# Minibinder substitutions against a Frigoribacterium DUF600 family protein

The target is a DUF600 family protein from Frigoribacterium, possibly a single domain of it.

Target sequence: MDVTRQQQLQNEIAATFAESLVDHDWAEATLFLIEVGSISRVWVDALDATGSARQGLSVPDVAPTGSLLRETMADPDKGAWFSLALTLTRDGSFTARFNLDRRVYDDAASPFEPGGAGEVPSDSDYLADLERFPRAEKYRPSWLPVG

The site combines an exposed strand with neighbouring helices and loops. A 68-residue minibinder meets it through a helix, a strand and loops.

Starting binder: MEIIIEVRGDVLVLSVTVGGKDPVEFEAEDVQEFLYLAADFFDLPIDDFELTYRFSEGGAPAALRVRR

The predicted pose of the binder on its target:
């Protein structure tokens, strides 16, 4: 089975995240990543076996790898995803969800702004992102700004 | 309903079986196209779909499902 560049980058993100958790008691952990124009953010959550949130998690340095993954997955007509949620479980697997059509923080892949207001991508951030990763009209949600 | 993902050459194939009927197949060249096809077929947002990968296999996604 041939390993694709996209799958290699996803595995690298998952493995780096898993390594950052070795000193924590976790049962399910999620890494969230957004990239829109000049906005780039990574944060993490984890739950233990009782469903209680873990505190003091380190954020792995995966933003550069996530940017390469976005670039690798981008399509000349469909553009690039805005956010990624990657969830680990202890069964040797991970899952990925991609948001291509909702504003970040209003989507299931990155449902909440960590730490409150201030880093929500603006319309100009989305416009800058669309200059780098253009979309055909049918792949543009109605809320995306038009240049 | 049964959803199967497989790689055939250089495409991803989504196979959907409902009620013992013949499967309906969709071909996609990449993961983004695959997600768009799934979202359109099921009339759900793209980020409701979850792709499962295994660490022990450096290959294609092992499963697709709708997140609860």
């Amino acid at each position: 089975m041939d390993v694709t560049r996209q799958q290699q980058l996803q595995n690298e993100i998952a493995a780096t995240f898993a390594e950052s958790l070795v000193d924590h008691d976790w049962a399910e952990a999620t890494l969230f990543l957004i990239e829109v124009g000049s906005i780039s953010r990574v944060w993490v959550d984890a739950l233990d076996a009782t469903g209680s949130a873990r505190q003091g998690l380190s954020v792995p340095d995966v933003a550069p790898t996530g940017s390469l993954l976005r670039e690798t997955m981008a399509d000349p007509d469909k553009g690039a995803w805005f956010s990624l949620a990657l969830t680990l479980t202890r069964d040797g697997s991970f899952t990925a969800r991609f948001n291509l059509d909702r504003r970040v923080y209003d989507d299931a892949a990155s449902p909440f702004e960590p730490g409150g207001a201030g880093e929500v991508p603006s319309d100009s951030d989305y416009l800058a992102d669309l200059e780098r990763f253009p979309r055909a009209e049918k792949y543009r949600p109605s809320w995306l700004p038009v240049g | 309903m049964e959803i199967i993902i497989e790689v055939r050459g250089d495409v991803l194939v989504l196979s959907v079986t409902v009620g013992g009927k013949d499967p309906v197949e969709f071909e996609a060249e990449d993961v983004q196209e695959f997600l768009y096809l799934a979202a359109d077929f099921f009339d759900l947002p793209i980020d409701d779909f979850e792709l499962t990968y295994r660490f022990s296999e450096g290959g294609a996604p092992a499963a697709l499902r709708v997140r609860r």

The target's strand runs from Gly92 to Asn99, with Met73, Lys78 and Leu100 nearby. Structures and outcomes here all come from computation, not measurement. Each candidate modifies the best design so far and is compared with it. Substitutions always refer to the binder.

## Val11Arg and Val31Ile

Upon Val11Arg and Val31Ile, the complex is predicted to form about as readily, so the starting design stays. Strand position 11 has no stable contact either way. In the helix, Ile31 keeps the target's Met73 and trades Gln6 for Phe98, apparently an even exchange.

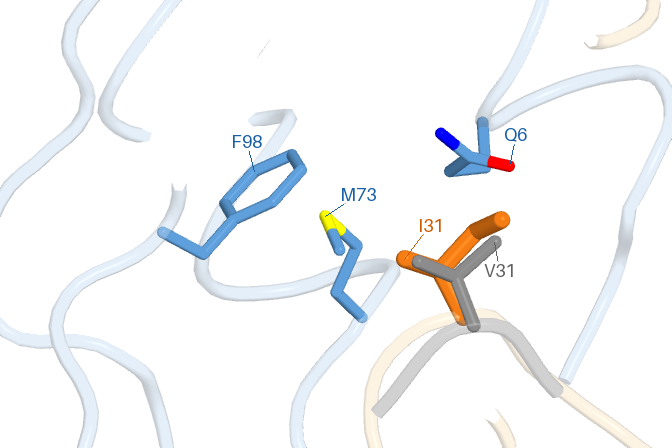
Val31Ile beside target Gln6, Met73 and Phe98, with the old side chain gray, the new one orange and target residues blue. The close-ups each come from a single predicted structure, whose polar contacts are dashed; the text counts only contacts that most of the models share.

## Leu35Arg and Glu57Asp

In silico, Leu35Arg with Glu57Asp should lower affinity sharply, and both are dropped. No reliable pose emerges. Helix residue Leu35 rests against the target's Phe98, whereas loop residue Glu57 has no lasting contact, so a charge at that hydrophobic contact is the likelier cause.

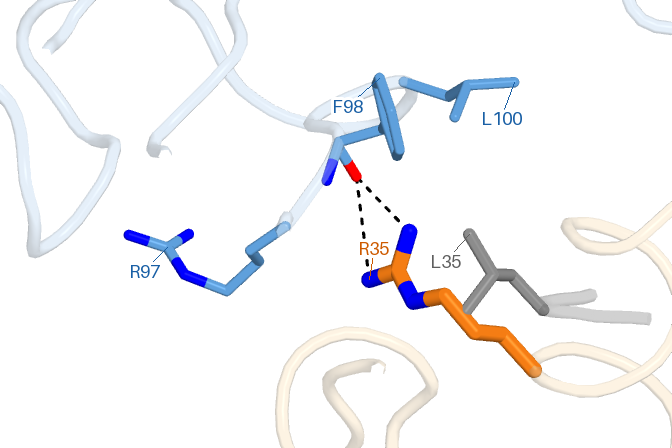
Leu35Arg near target Arg97, Phe98 and Leu100.

## Phe55Val and Arg67Tyr

Phe55Val with Arg67Tyr is a predicted loss for binding and is set aside. Loop residue Phe55 lies against the target's Ala14, Ala15, Leu88, Gly92 and Phe94, while Arg67 touches the like-charged Arg97. The candidate's placement is too uncertain to show which change matters.

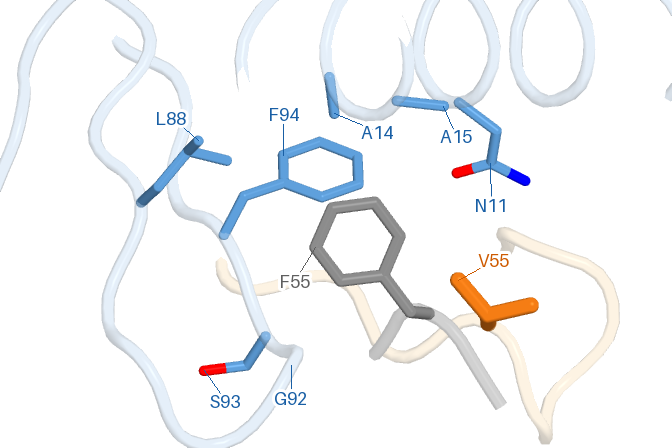
Phe55Val near target Ala14, Ala15, Leu88 and Phe94.

## Ile46Ser and Thr52Arg

With Ile46Ser and Thr52Arg, predicted engagement with the target intensifies, and this becomes the best design so far. Loop residue Ile46 only leans on the target's Leu100. Serine keeps that contact and hydrogen-bonds to Asp101 and the backbone of Phe98 and Leu100, plausibly because a small hydroxyl can approach closely. On the strand, Arg52 retains threonine's contact with target Thr95 and adds a hydrogen bond to Ser93. Either substitution could carry the gain.

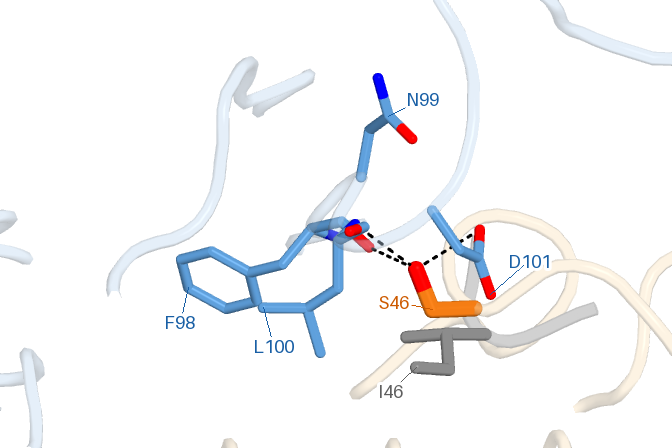
Ile46Ser beside target Phe98, Asn99, Leu100 and Asp101.

## Glu29Asp and Glu33Asp

Glu29Asp with Glu33Asp yields a binder expected to grip about as firmly, and neither is kept. Loop position 29 loses a glancing contact with the target's Met1. Helix residue Asp33 still touches target Lys78 and adds a salt bridge, which may be too exposed to contribute much.

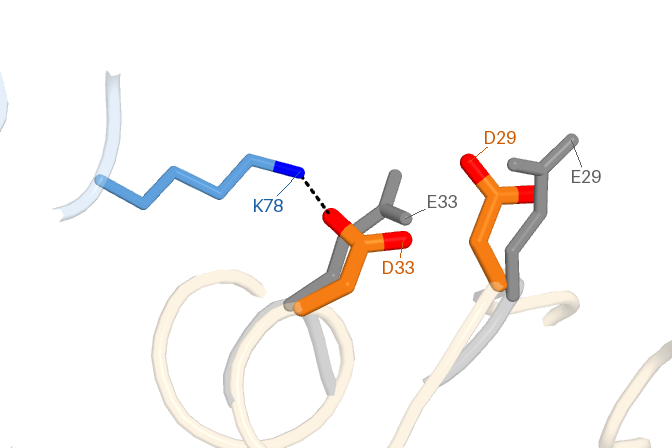
Glu33Asp and Glu29Asp, with target Lys78.

## Glu29Asp and Gln32Thr

Under Glu29Asp and Gln32Thr, predicted affinity goes up, and both carry forward. Asp29 merely grazes the target's Val3. In the helix, Gln32 hydrogen-bonds to the target backbone at Met73, Gly79 and Trp81; threonine keeps only the Met73 bond and settles against Lys78. Since Glu29Asp also appears in the preceding neutral pair, threonine is the likelier contributor, perhaps because a shorter side chain gives up less freedom on binding.

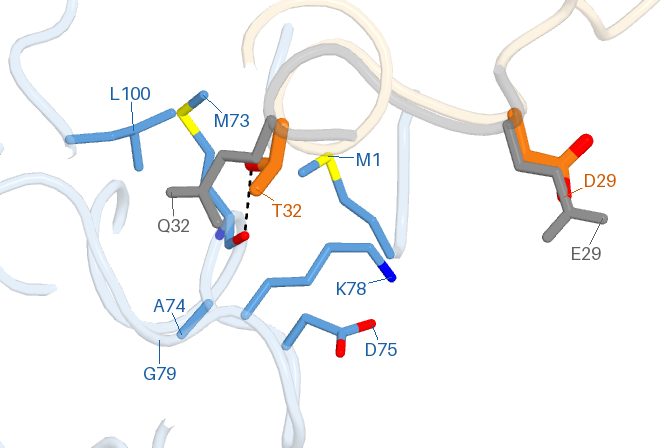
Gln32Thr and Glu29Asp near target Met1, Met73, Lys78 and Gly79.

## Val11Arg and Phe55Lys

Upon Val11Arg and Phe55Lys, the modelled complex forms less readily, and the pair is discarded. Position 11 again makes no stable contact. Lys55 touches only the target's Gly92, giving up phenylalanine's hydrophobic contacts and its backbone hydrogen bond to that residue. That may be the cost in this pose.

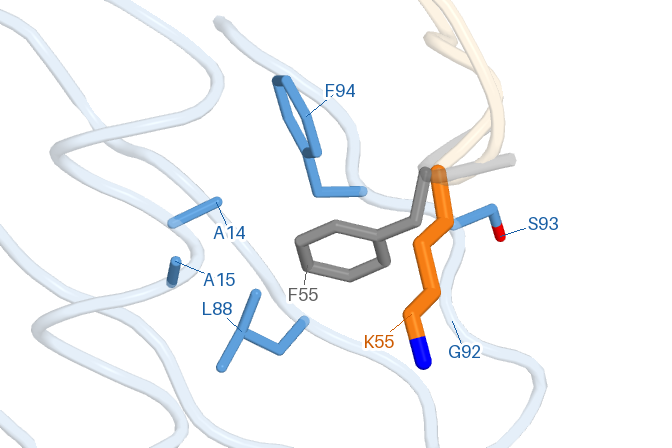
Phe55Lys near target Ala14, Leu88, Gly92 and Phe94.

## Tyr36Arg and Phe55Lys

In silico, Tyr36Arg with Phe55Lys should lower affinity greatly, so neither is retained. Helix residue Tyr36 lies against the target's Lys78, Leu100 and Tyr139 and hydrogen-bonds to Arg135. Arginine keeps the packing and gains a salt bridge to target Asp101, but puts positive charge beside Arg135. With Lys55 again reduced to touching Gly92, the deeper loss suggests that position 36 prefers tyrosine.

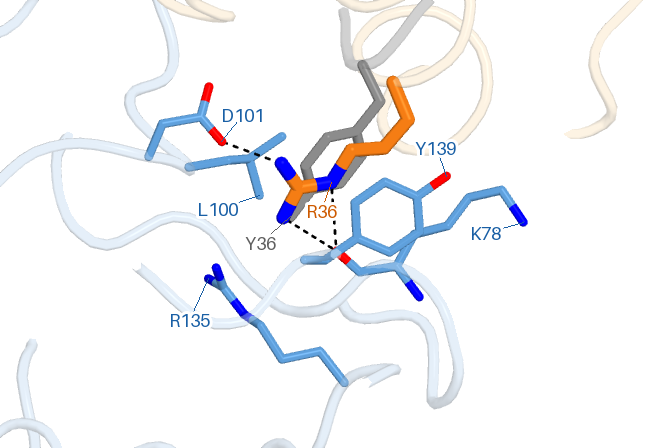
Tyr36Arg among target Lys78, Leu100, Asp101, Arg135 and Tyr139.

## Leu35Gln and Ala60Ser

Leu35Gln with Ala60Ser is a large predicted loss for binding and is not adopted. Loop position 60 only brushes the target's Gln7 either way. Gln35 keeps leucine's contacts with target Phe98 and Leu100 and even hydrogen-bonds to the Phe98 backbone. Taken with the arginine variant, this suggests that polar groups are costly against this hydrophobic patch.

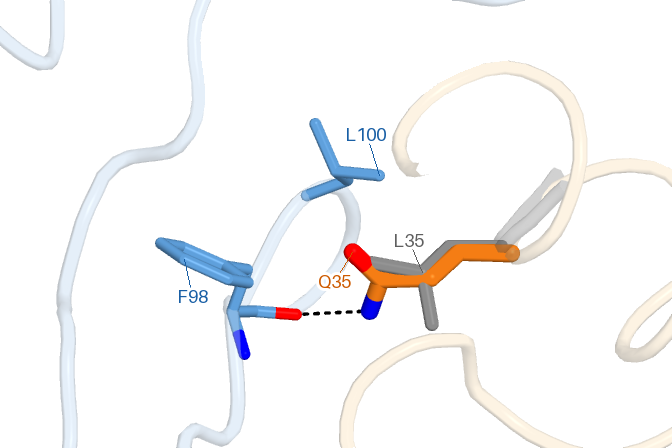
Leu35Gln against target Phe98 and Leu100.

## Asp47Ile and Phe55Tyr

With Asp47Ile and Phe55Tyr, predicted engagement fades markedly, and the best design so far stands. The binder shifts on the target. Loop residue Asp47 has a salt bridge to target Arg102 and a backbone hydrogen bond to Phe98; isoleucine loses both, contacting Leu100 and Asp101 and making new backbone bonds. Tyr55 only skims target Gln7, Asn11 and Phe94. Either change could be responsible.

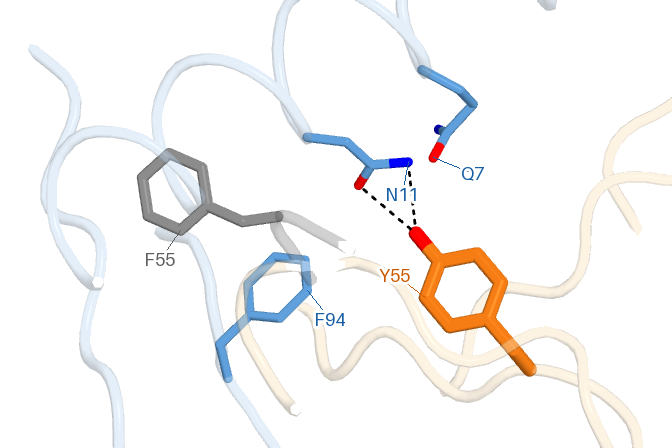
Phe55Tyr near target Gln7, Asn11 and Phe94, with the old binder laid onto the new pose.

## Phe55Ile and Ala60Asn

Phe55Ile with Ala60Asn yields a binder modelled to grip about as firmly, so nothing carries forward. Isoleucine retains contact with the target's Ala14, Gly92 and Phe94, along with the Gly92 backbone bond, while Asn60 gains a hydrogen bond to Gln7. An aromatic ring seems dispensable at 55, although Asn60 could be compensating.

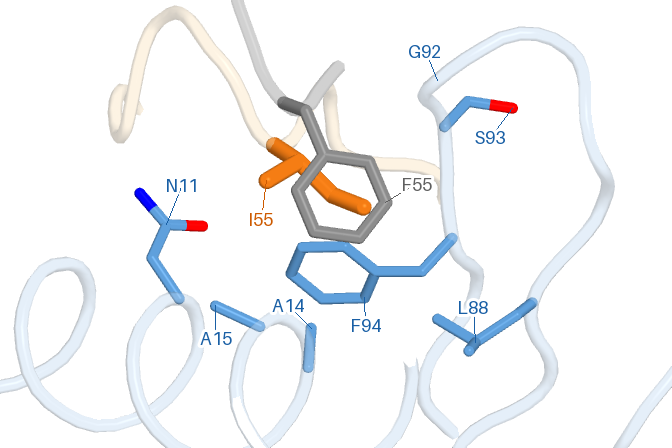
Phe55Ile near target Ala14, Leu88, Gly92 and Phe94.

## Leu44Ala and Ala60Leu

Under Leu44Ala and Ala60Leu, computed affinity goes down, and both are left behind. Before and after, these loop positions only graze the target, 44 at Asp101 and 60 at Gln7. The contacts offer no clear explanation.

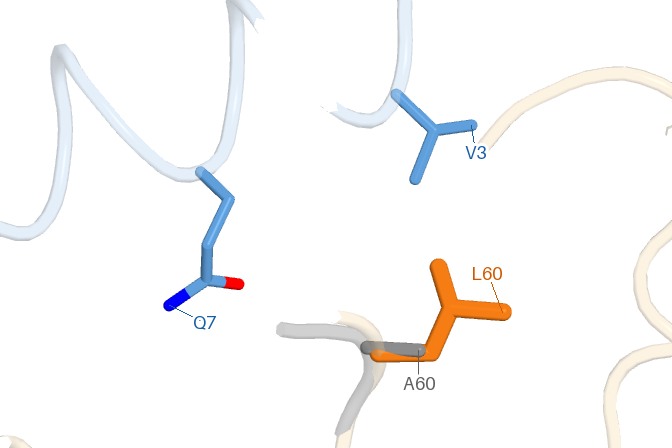
Ala60Leu near target Val3 and Gln7.

## Thr32Ala and Arg67Glu

Upon Thr32Ala and Arg67Glu, the complex is expected to form less readily, and neither stays. Alanine lacks threonine's hydroxyl, loses the hydrogen bond to the target's Met73 backbone and hardly reaches Lys78. Glu67 removes a like-charge pairing with target Arg97 but makes no stable contact. Either lost interaction could matter.

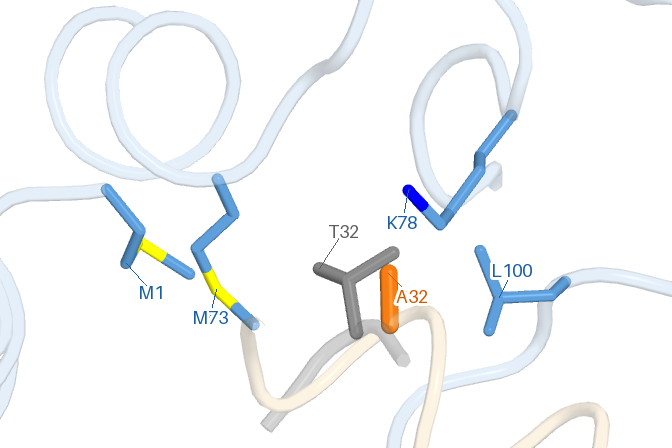
Thr32Ala near target Met1, Met73, Lys78 and Leu100.

## Ile3Val and Phe55Lys

In silico, Ile3Val with Phe55Lys should raise affinity, making this the best design so far. Binder strand position 3 has no steady contact either way. Lys55 gives up the hydrophobic patch and touches only the target's Ser93, and the pose shifts. Binder Leu12 now meets target Val3 and binder Thr32 meets Leu100, while binder Tyr53 leaves Gln10 and Phe94. Both earlier Lys55 candidates fare worse, so the gain may depend on this pairing and its new pose rather than on lysine alone.

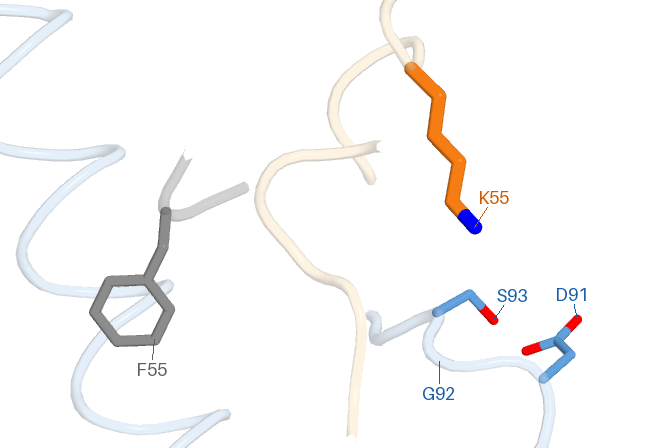
Phe55Lys near target Asp91, Gly92 and Ser93, with the old binder laid onto the new pose.

## Leu51Val and Ala63Asn

Leu51Val with Ala63Asn is a computed loss for binding and is dropped. On the strand, Val51 keeps leucine's backbone hydrogen bond to the target's Ala96 and its contact with Phe98, and now also touches Ala96. Loop position 63 loses a faint contact with target Asn11. Shorter valine may cover Phe98 less well, but the contacts do not settle the cause.

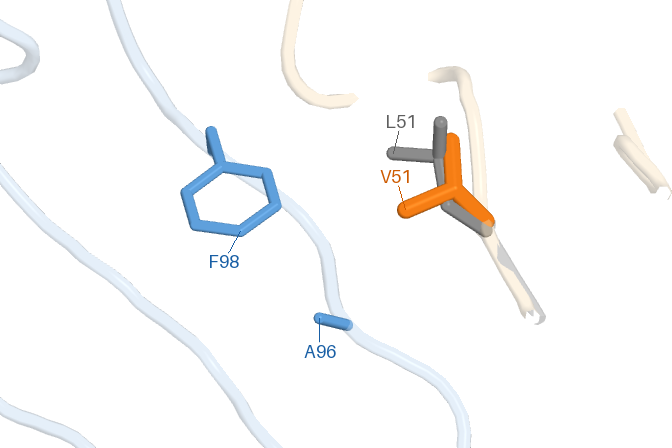
Leu51Val beside target Ala96 and Phe98.

## Tyr36Lys and Glu50Arg

With Tyr36Lys and Glu50Arg, modelled engagement fades, and the pair is passed over. Lys36 keeps tyrosine's packing and forms a salt bridge to the target's Asp101, but loses the hydrogen bonds to Arg135 and the Lys78 backbone. Like arginine earlier, it brings positive charge near Arg135. Strand position 50 still touches target Arg97, now with a matching charge. Repulsion at either place is plausible.

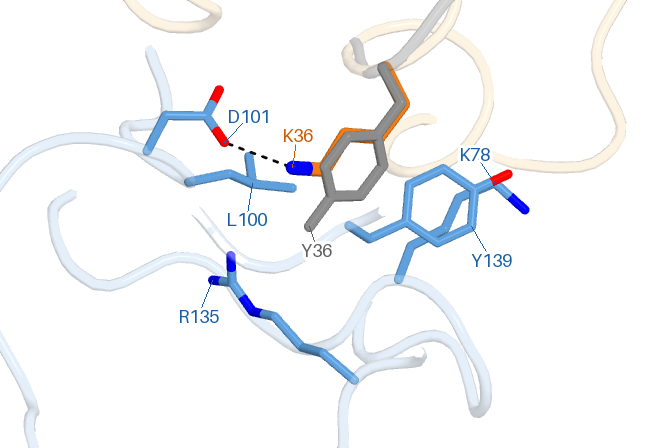
Tyr36Lys among target Lys78, Leu100, Asp101, Arg135 and Tyr139.

## Val7Leu and Ser46Tyr

Val7Leu with Ser46Tyr yields a binder predicted to grip far less firmly, and it is not kept. The model finds no dependable placement. Strand residue Val7 normally touches the target's Val3, and Ser46 hydrogen-bonds along Phe98, Leu100 and Asp101. A bulky ring probably cannot reproduce that close approach, though Leu7 may contribute.

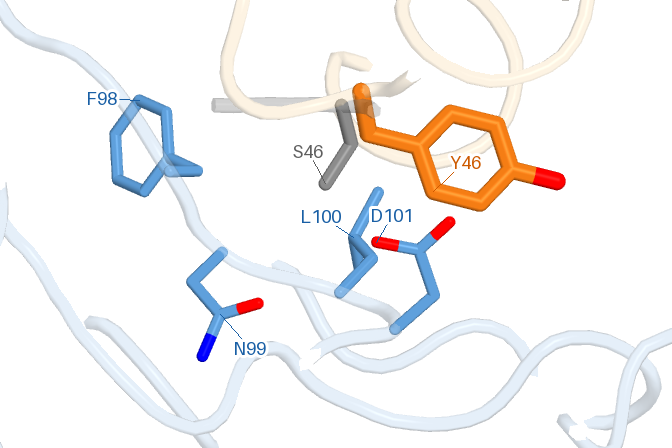
Ser46Tyr near target Phe98, Asn99, Leu100 and Asp101.

## What the predictions favor

The best design overall carries Ile3Val, Glu29Asp, Gln32Thr, Ile46Ser, Thr52Arg and Phe55Lys. Its modelled interface is confident, and its predicted binding is far better than that of the starting design.

Final binder: MEVIIEVRGDVLVLSVTVGGKDPVEFEADDVTEFLYLAADFFDLPSDDFELRYRKSEGGAPAALRVRR

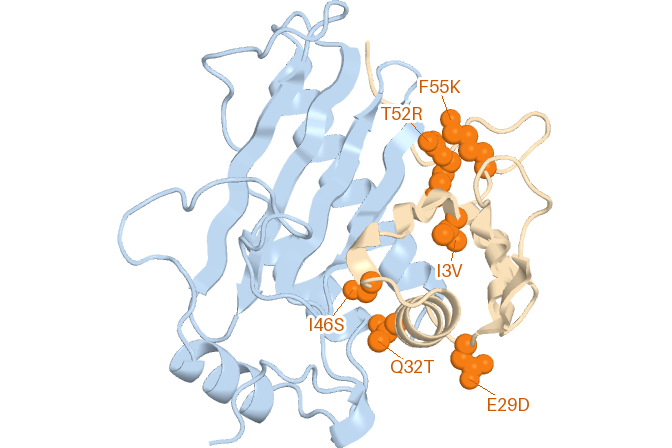
The final complex, with the target pale blue, the binder pale orange and side chains that differ from the start as orange spheres.

The predictions favor hydrophobic cover for the target's Met73, Phe98 and Leu100: valine or isoleucine at binder position 31, and leucine at 35 and 51. Around that patch, they favor well-placed polar groups. Binder Thr32 bonds to the target's Met73 backbone, Tyr36 reaches Lys78 and Arg135, Ser46 fits against Phe98 through Asp101, and Asp47 pairs with Arg102. Binder positions 47 and 51 also hydrogen-bond backbone to backbone with the target's strand.

Binder position 55 depends on context: phenylalanine or isoleucine serves the earlier pose, while lysine accompanies a gain only with Ile3Val and a shifted pose. The predictions argue against polar or charged side chains at 35, positive charge at 36, bulk at 46 and alanine at 32, though each was tested alongside another substitution. An added salt bridge or hydrogen bond does not by itself ensure better predicted binding.